# Designing a minibinder against a Photorhabdus protein

The target is a protein, or possibly one domain of it, listed as Photorhabdus luminescens subsp. laumondii TTO1 complete genome segment 16/17.

Target sequence: MAKVTPISHSEVRKRLLNTPEAIQAYVEATEEYELLEQLTEWREKAGLKKIDIAKRMGINPSAVTRIEKNVTKASWHTLKRYAAACGVELSLTAK

Starting binder: SNPEELLNETKILVRMILKQKNAEKYGKIIKQDPQGRQYFIRVLKEHLKKGILPEEVKEFLKKIQ

The two are predicted to dock like this:
């Protein structure tokens, strides 16, 4: 019998997420991508490129890139400025 | 699952994996799905082009290529 039998993607996912620590890391990664996708949607709907966001925020394009690469670490102030550059006013609600 | 869903989930899994210390364990698991491994490689190479976690990405690529 072969030493290595191919497994499905579903089984790979189960084995990757087999500890509480891995599950928590996946949850955190999911939140990061959800927020990044939101920022991207605002920018794209406004018809803007990264350089346009940088100009409106008064920072260089590399700083915009750093925000986008680690978006859950951005301050509330920074996220509001990014959104405002896209024509979006952020507010908080609690469920 | 359709390819778009697999790619999106792979992006999340890569981010999770690169922030963990268990690269060897994860590499062995991923290699057991040759079809899905290509999505991981694609995402990791995009990280290299963008300069995102380059040392972690290079190390993990060695484990799954």
């Amino acid at each position: 019998m072969a030493k290595v039998t191919p497994i499905s993607h579903s089984e790979v996912r189960k084995r990757l997420l087999n500890t509480p620590e891995a599950i928590q890391a996946y949850v955190e990664a999911t939140e990061e991508y959800e927020l990044l996708e939101q920022l991207t949607e605002w920018r794209e709907k406004a018809g803007l490129k990264k350089i346009d966001i940088a100009k409106r925020m008064g920072i260089n394009p590399s700083a915009v890139t750093r925000i986008e690469k680690n978006v859950t670490k951005a301050s509330w102030h920074t996220l509001k400025r990014y959104a405002a550059a896209c024509g979006v006013e952020l507010s908080l609600t609690a469920k | 699952s359709n390819p778009e869903e697999l790619l999106n989930e792979t992006k999340i899994l890569v981010r999770m994996i690169l922030k963990q210390k268990n690269a060897e364990k994860y590499g062995k698991i991923i290699k057991q799905d040759p079809q899905g491994r290509q999505y991981f490689i694609r995402v990791l190479k995009e990280h290299l082009k963008k300069g995102i976690l380059p040392e972690e990405v290079k190390e993990f690529l060695k484990k799954i290529q």

Every effect below rests on how a computer model scores the interface, so structures and outcomes alike are predicted rather than measured.

## Helix 3 and the target's N-terminal stretch

Trial 1. What does Gly36→Leu do in the binder's third helix?

Prediction: It scores above the start. Glycine has no lasting contact, whereas leucine rests against target Val12, Arg15 and Leu16, probably covering a largely nonpolar patch. The binder also shifts, bringing its Asn8 to target Tyr33 and breaking the salt bridge from its Glu9 to target Arg13. This design becomes the reference, on which trials are built until one outscores it.

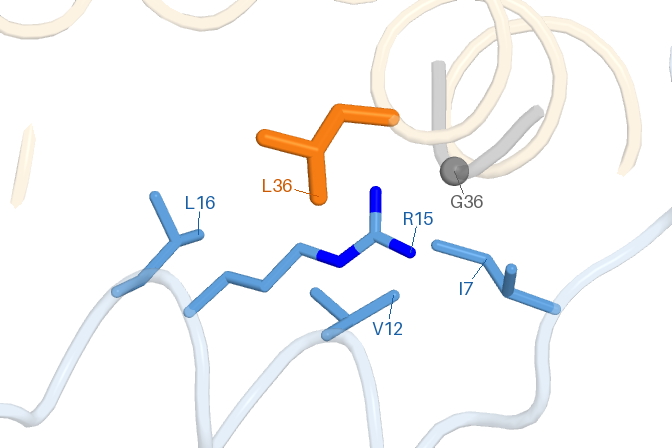
Gly36→Leu, with the old binder overlaid on the new pose, the old residue gray, the new orange, and target Ile7, Val12, Arg15 and Leu16 blue. In every panel, a dashed line is a polar contact in that particular model; only those that persist from model to model count as bonds in the text.

Trial 2. How does Gln35→Lys fare next door?

Prediction: Predicted binding is weaker. Lysine keeps glutamine's contacts with target Val4 and Ile7 but loses the hydrogen bonds to target Arg15 and the Thr5 backbone. Its positive charge near that arginine may be unfavorable.

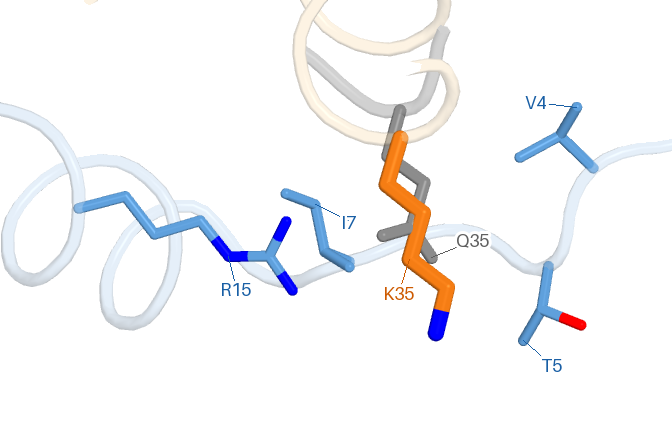
Gln35→Lys beside target Val4, Thr5, Ile7 and Arg15.

Trial 3. What about aromatic rings in helices 2 and 3, with Gln20→Phe/Gln35→Trp?

Prediction: The pair is expected to hurt. Phenylalanine extends the contact with target Ala25 to Glu21 and Ala22. Tryptophan lies along target Val4, Thr5 and Ile7 without glutamine's hydrogen bonds. Either bulky ring could be responsible.

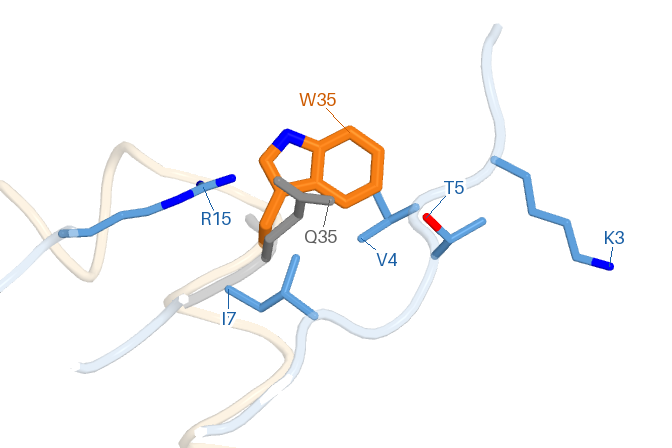
Gln35→Trp with target Lys3, Val4, Thr5, Ile7 and Arg15.

Trial 4. What follows from Tyr39→Asn, further along helix 3?

Prediction: The design scores level with the reference. Tyrosine touches target Val12 and hydrogen-bonds to His9, while asparagine holds neither. The pose moves, and new contacts, including a salt bridge from binder Glu9 to target Arg13, may compensate.

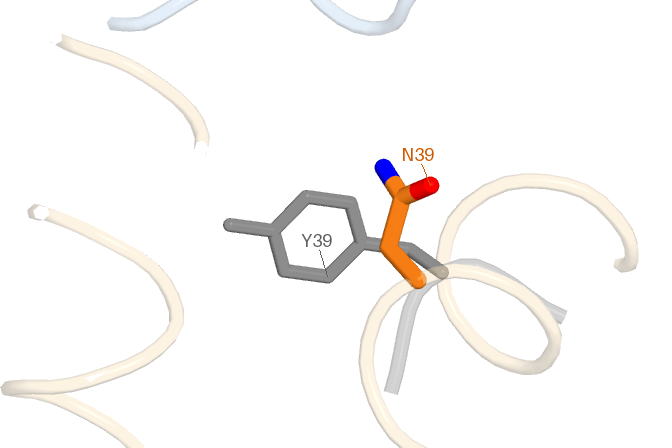
Tyr39→Asn, with the old binder overlaid on the new pose and no target residue near enough to draw.

Trial 5. How does helix 3 take Gln35→Ala/Leu36→Met?

Prediction: The modelled interaction is essentially unchanged. Methionine covers the same target residues as leucine. Alanine retains only target Ile7, suggesting that glutamine's hydrogen bonds are dispensable here.

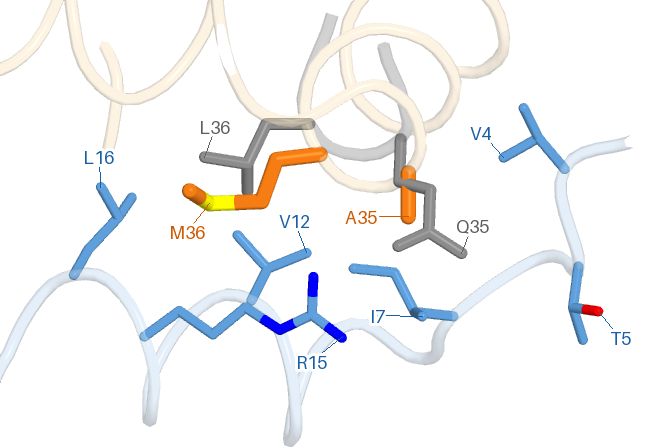
Gln35→Ala/Leu36→Met among target Val4, Thr5, Ile7, Val12, Arg15 and Leu16.

Trial 6. What happens with Leu6→Met/Phe40→Arg, in helices 1 and 3?

Prediction: The pair scores far below the reference. Binder Leu6 normally meets target His9, and binder Phe40 sits on target Val12 and Leu16. The variant cannot be placed reliably, so its contacts are unknown. A charge on that nonpolar patch is a plausible cause, though neither mutation is tested alone.

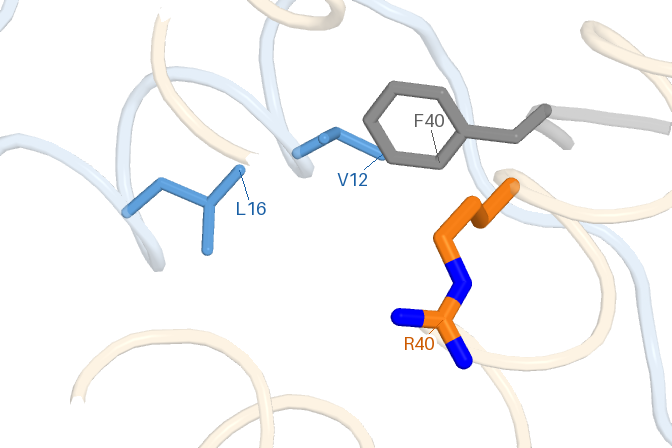
Phe40→Arg with target Val12 and Leu16.

## Helix 1 and the turn into helix 2

Trial 7. What do positive charges do in helix 1, with Glu9→Lys/Met16→Arg?

Prediction: The modelled interaction gets weaker. Lysine stays against target His9, but arginine gives up methionine's place among target Leu17, Ala25 and Tyr26 for a contact with Ala29. Lost hydrophobic packing may explain the drop, although the salt bridge from binder Lys19 to target Glu32 also goes.

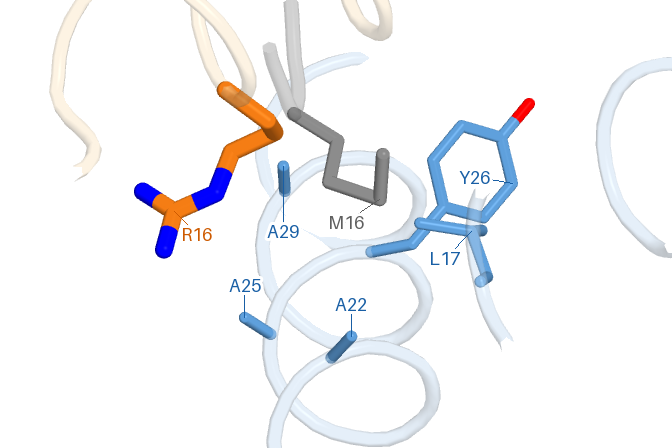
Met16→Arg near target Leu17, Ala22, Ala25, Tyr26 and Ala29.

Trial 8. And Glu9→Leu on its own?

Prediction: Predicted binding holds steady. Leucine leans on target His9 as glutamate does, so this contact seems not to need a negative charge.

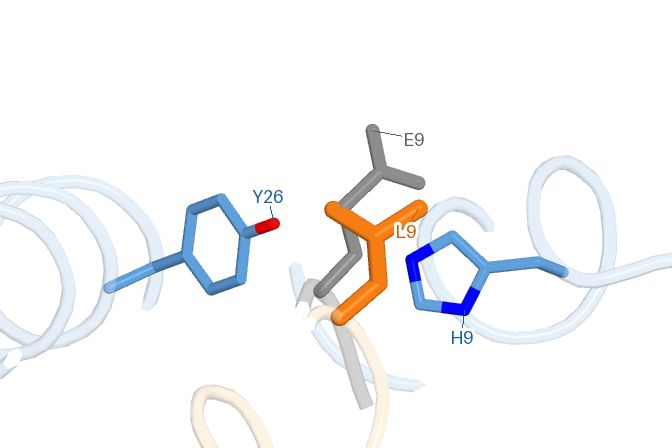
Glu9→Leu beside target His9 and Tyr26.

Trial 9. What comes of shortening side chains in helices 2 and 3, with Gln20→Ser/Gln35→Ala?

Prediction: The pair is expected to make little difference. Serine lets go of target Ala25, and alanine again reaches only target Ile7. Neither glutamine appears essential.

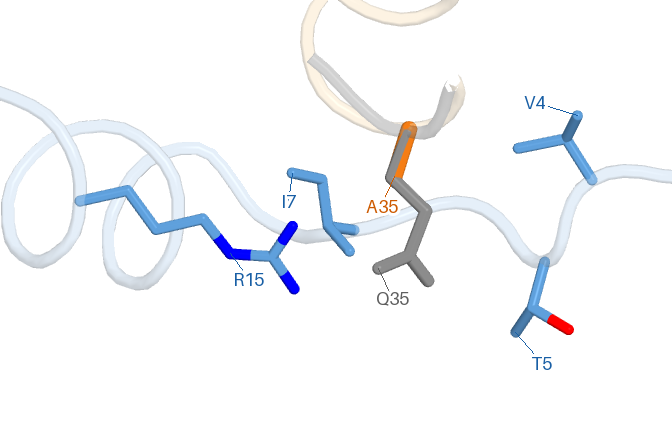
Gln35→Ala with target Val4, Thr5, Ile7 and Arg15.

Trial 10. How does Ile12→Val/Lys19→Arg affect helix 1 and the following loop?

Prediction: It scores about the same as the reference. The smaller valine still meets target Tyr26, Ala29, Thr30 and Tyr33, and arginine preserves lysine's salt bridge to target Glu32. Similar chemistry seems to do a similar job.

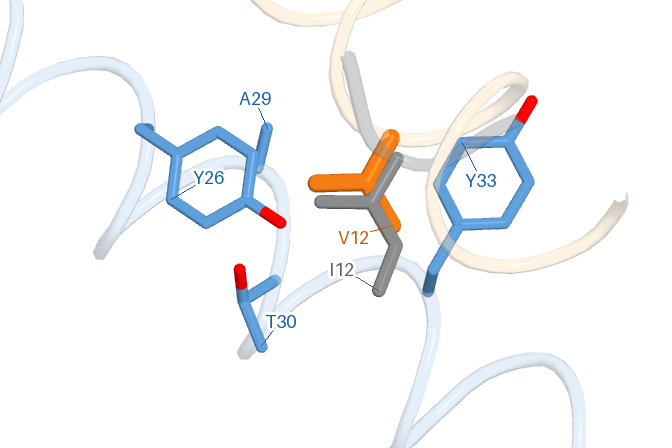
Ile12→Val against target Tyr26, Ala29, Thr30 and Tyr33.

Trial 11. What if the pair is Ile12→Tyr/Lys19→Arg?

Prediction: Computed binding stays much the same. Tyrosine loses target Ala29 but keeps isoleucine's other partners, while arginine now misses target Glu32. Gains elsewhere, including a salt bridge from binder Lys11 to target Glu37, may offset this.

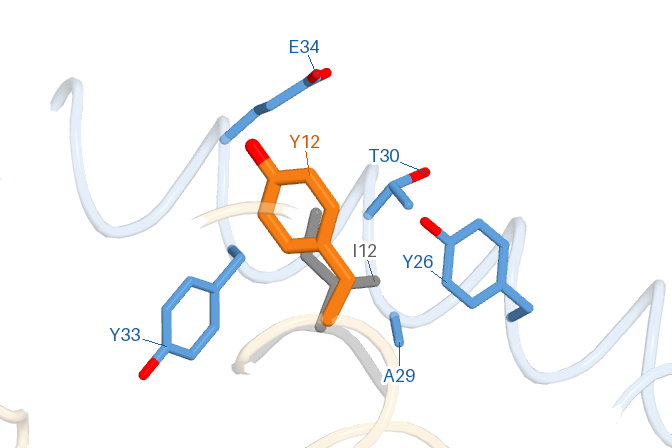
Ile12→Tyr with target Tyr26, Ala29, Thr30, Tyr33 and Glu34.

Trial 12. Where does Glu9→Asn leave the design?

Prediction: It ranks alongside the reference. Asparagine also touches target His9, so acidic, nonpolar and neutral polar side chains all seem acceptable at this helix 1 position.

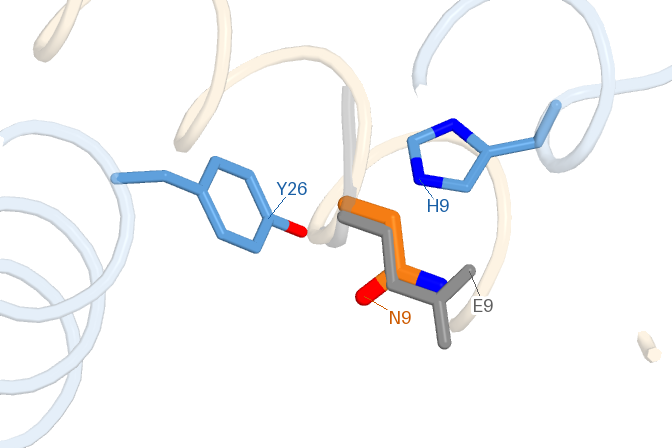
Glu9→Asn near target His9 and Tyr26.

Trial 13. What is the effect of Lys11→Arg/Gln20→Val, in helices 1 and 2?

Prediction: Predicted binding is stronger, and both mutations join the reference. The contacts do not readily explain why. Arginine loses lysine's contact with target Tyr33, and valine only grazes target Glu21, Ala22 and Ala25, where glutamine rested on Ala25. The benefit may be indirect, as binder Leu13 now reaches target Arg13 and binder Lys19 reaches target Ala29.

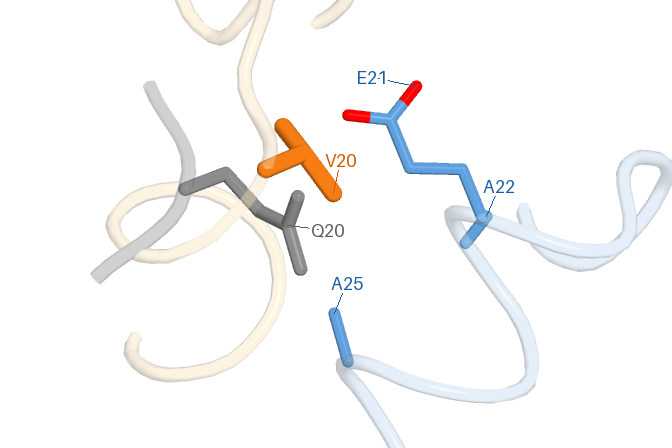
Gln20→Val beside target Glu21, Ala22 and Ala25.

## Around target Arg15 and Tyr33

Trial 14. How does Gln35→Lys behave in this reference?

Prediction: The modelled interaction hardly changes. As in trial 2, lysine forfeits glutamine's hydrogen bonds and sits near the like charge of target Arg15. The earlier penalty therefore seems to depend on the rest of the binder.

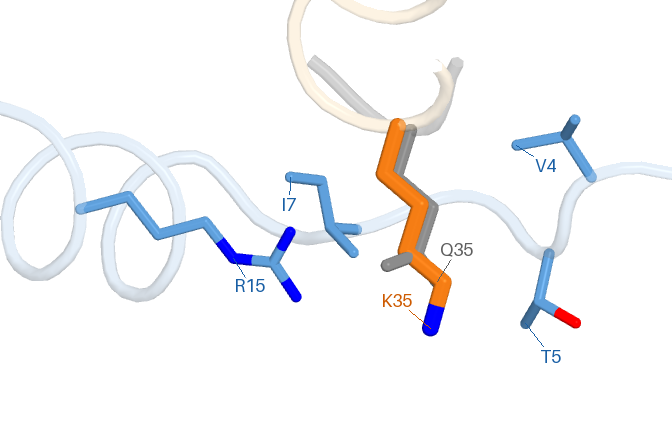
Gln35→Lys among target Val4, Thr5, Ile7 and Arg15.

Trial 15. What does Ile12→Leu/Asp33→Asn do in helix 1 and the loop before helix 3?

Prediction: It scores below the reference. The pose shifts, leucine misses target Ala29, and asparagine trades a salt bridge with target Arg15 for a hydrogen bond to the target's Ile7 backbone. The two mutations' effects cannot be separated.

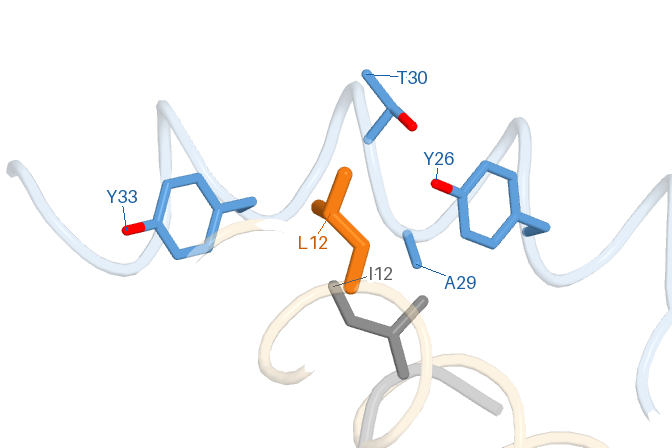
Ile12→Leu with target Tyr26, Ala29, Thr30 and Tyr33.

Trial 16. What about Asn8→Arg/Lys19→Gln, in helix 1 and the loop after it?

Prediction: The pair is expected to help, and this design becomes the reference. Asparagine hydrogen-bonds to target Tyr33, whereas the longer arginine lies against that residue and forms salt bridges with target Glu34 and Glu37. Glutamine replaces lysine's salt bridge to target Glu32 with a hydrogen bond, and binder Lys21 pairs with target Glu28. Better charge matching along this acidic helix is a likely reason, with the credit belonging to the pair.

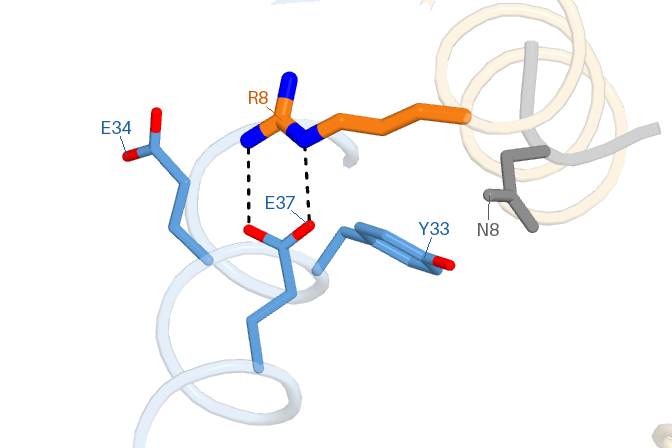
Asn8→Arg beside target Tyr33, Glu34 and Glu37.

Trial 17. How does Ile12→Leu/Leu53→Tyr fare, in helix 1 and the loop before helix 4?

Prediction: Predicted binding is weaker. Leucine again loses target Ala29, and tyrosine drops the contact that binder Leu53 makes with target Lys69. Both designs containing Leu12 fall back, but each has a second mutation. Losing Ala29 is not a sufficient explanation, since Tyr12 does so in trial 11 without a net cost.

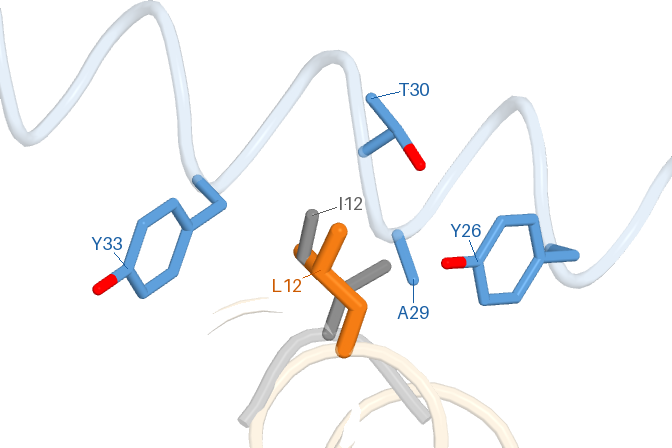
Ile12→Leu near target Tyr26, Ala29, Thr30 and Tyr33.

## Around target Leu16 and Leu17

Trial 18. What happens with Met16→Val, late in helix 1?

Prediction: The modelled interaction gets much weaker. Valine keeps target Ala25 and Tyr26 but falls short of Leu17. Methionine's long, flexible side chain probably fills this site better, and valine is also generally less suited to helices.

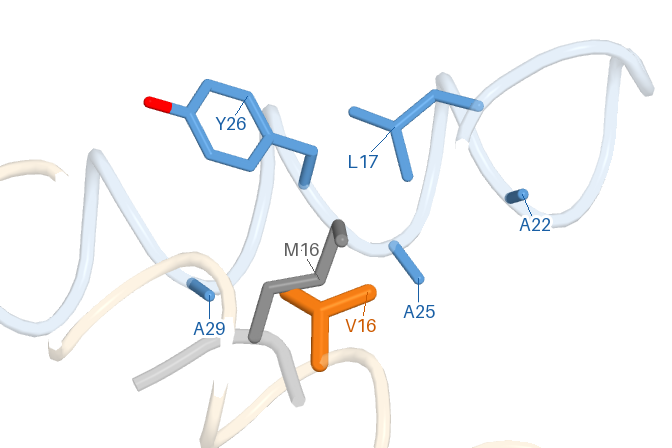
Met16→Val with target Leu17, Ala22, Ala25, Tyr26 and Ala29.

Trial 19. What does Tyr26→Ile do in the binder's second helix?

Prediction: It scores far below the reference. The tyrosine rests on target Leu16, which isoleucine only brushes, and the salt bridge from binder Lys21 to target Glu28 disappears. The ring may supply reach and help position this helix.

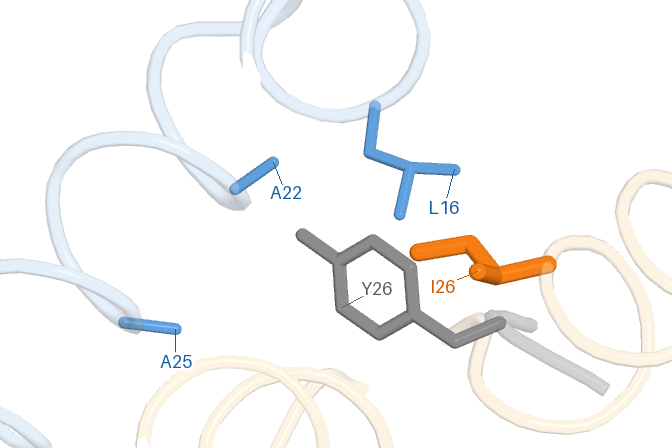
Binder Tyr26→Ile beside target Leu16, Ala22 and Ala25.

## The whole interface

The best design comes from trial 16 and carries Asn8→Arg/Lys11→Arg/Lys19→Gln/Gln20→Val/Gly36→Leu. It scores far above the start, and its interface is predicted with confidence.

Final binder: SNPEELLRETRILVRMILQVKNAEKYGKIIKQDPQLRQYFIRVLKEHLKKGILPEEVKEFLKKIQ

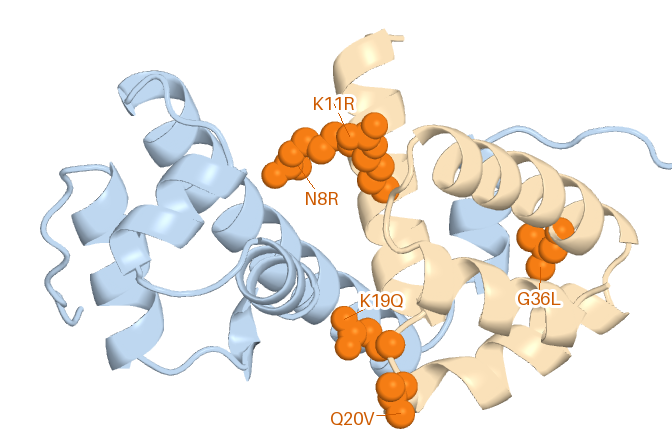
The final complex, with the target pale blue, the binder pale orange and side chains that differ from the start as orange spheres.

The predictions favor nonpolar side chains long enough to cover target Val12, Leu16, Leu17 and Tyr26. On the binder, single mutations give the clearest support to methionine at 16, tyrosine at 26 and leucine at 36, where methionine also appears acceptable. Paired mutations suggest keeping Phe40 and Ile12, though valine or tyrosine at 12 is tolerated alongside Arg19.

Around that core, the predictions favor binder Arg8 facing target Glu34 and Glu37, together with binder Gln19 at target Glu32. The binder's Arg11 and Val20 are also favored jointly, for less clear reasons. Binder positions 9, 35 and 39 are more forgiving, although lysine at 35 can carry a cost.

The clearest things to avoid are shorter, branched replacements for binder Met16 and Tyr26. Arginine at 16 or 40 and leucine at 12 also look unfavorable, though each is seen only alongside another mutation.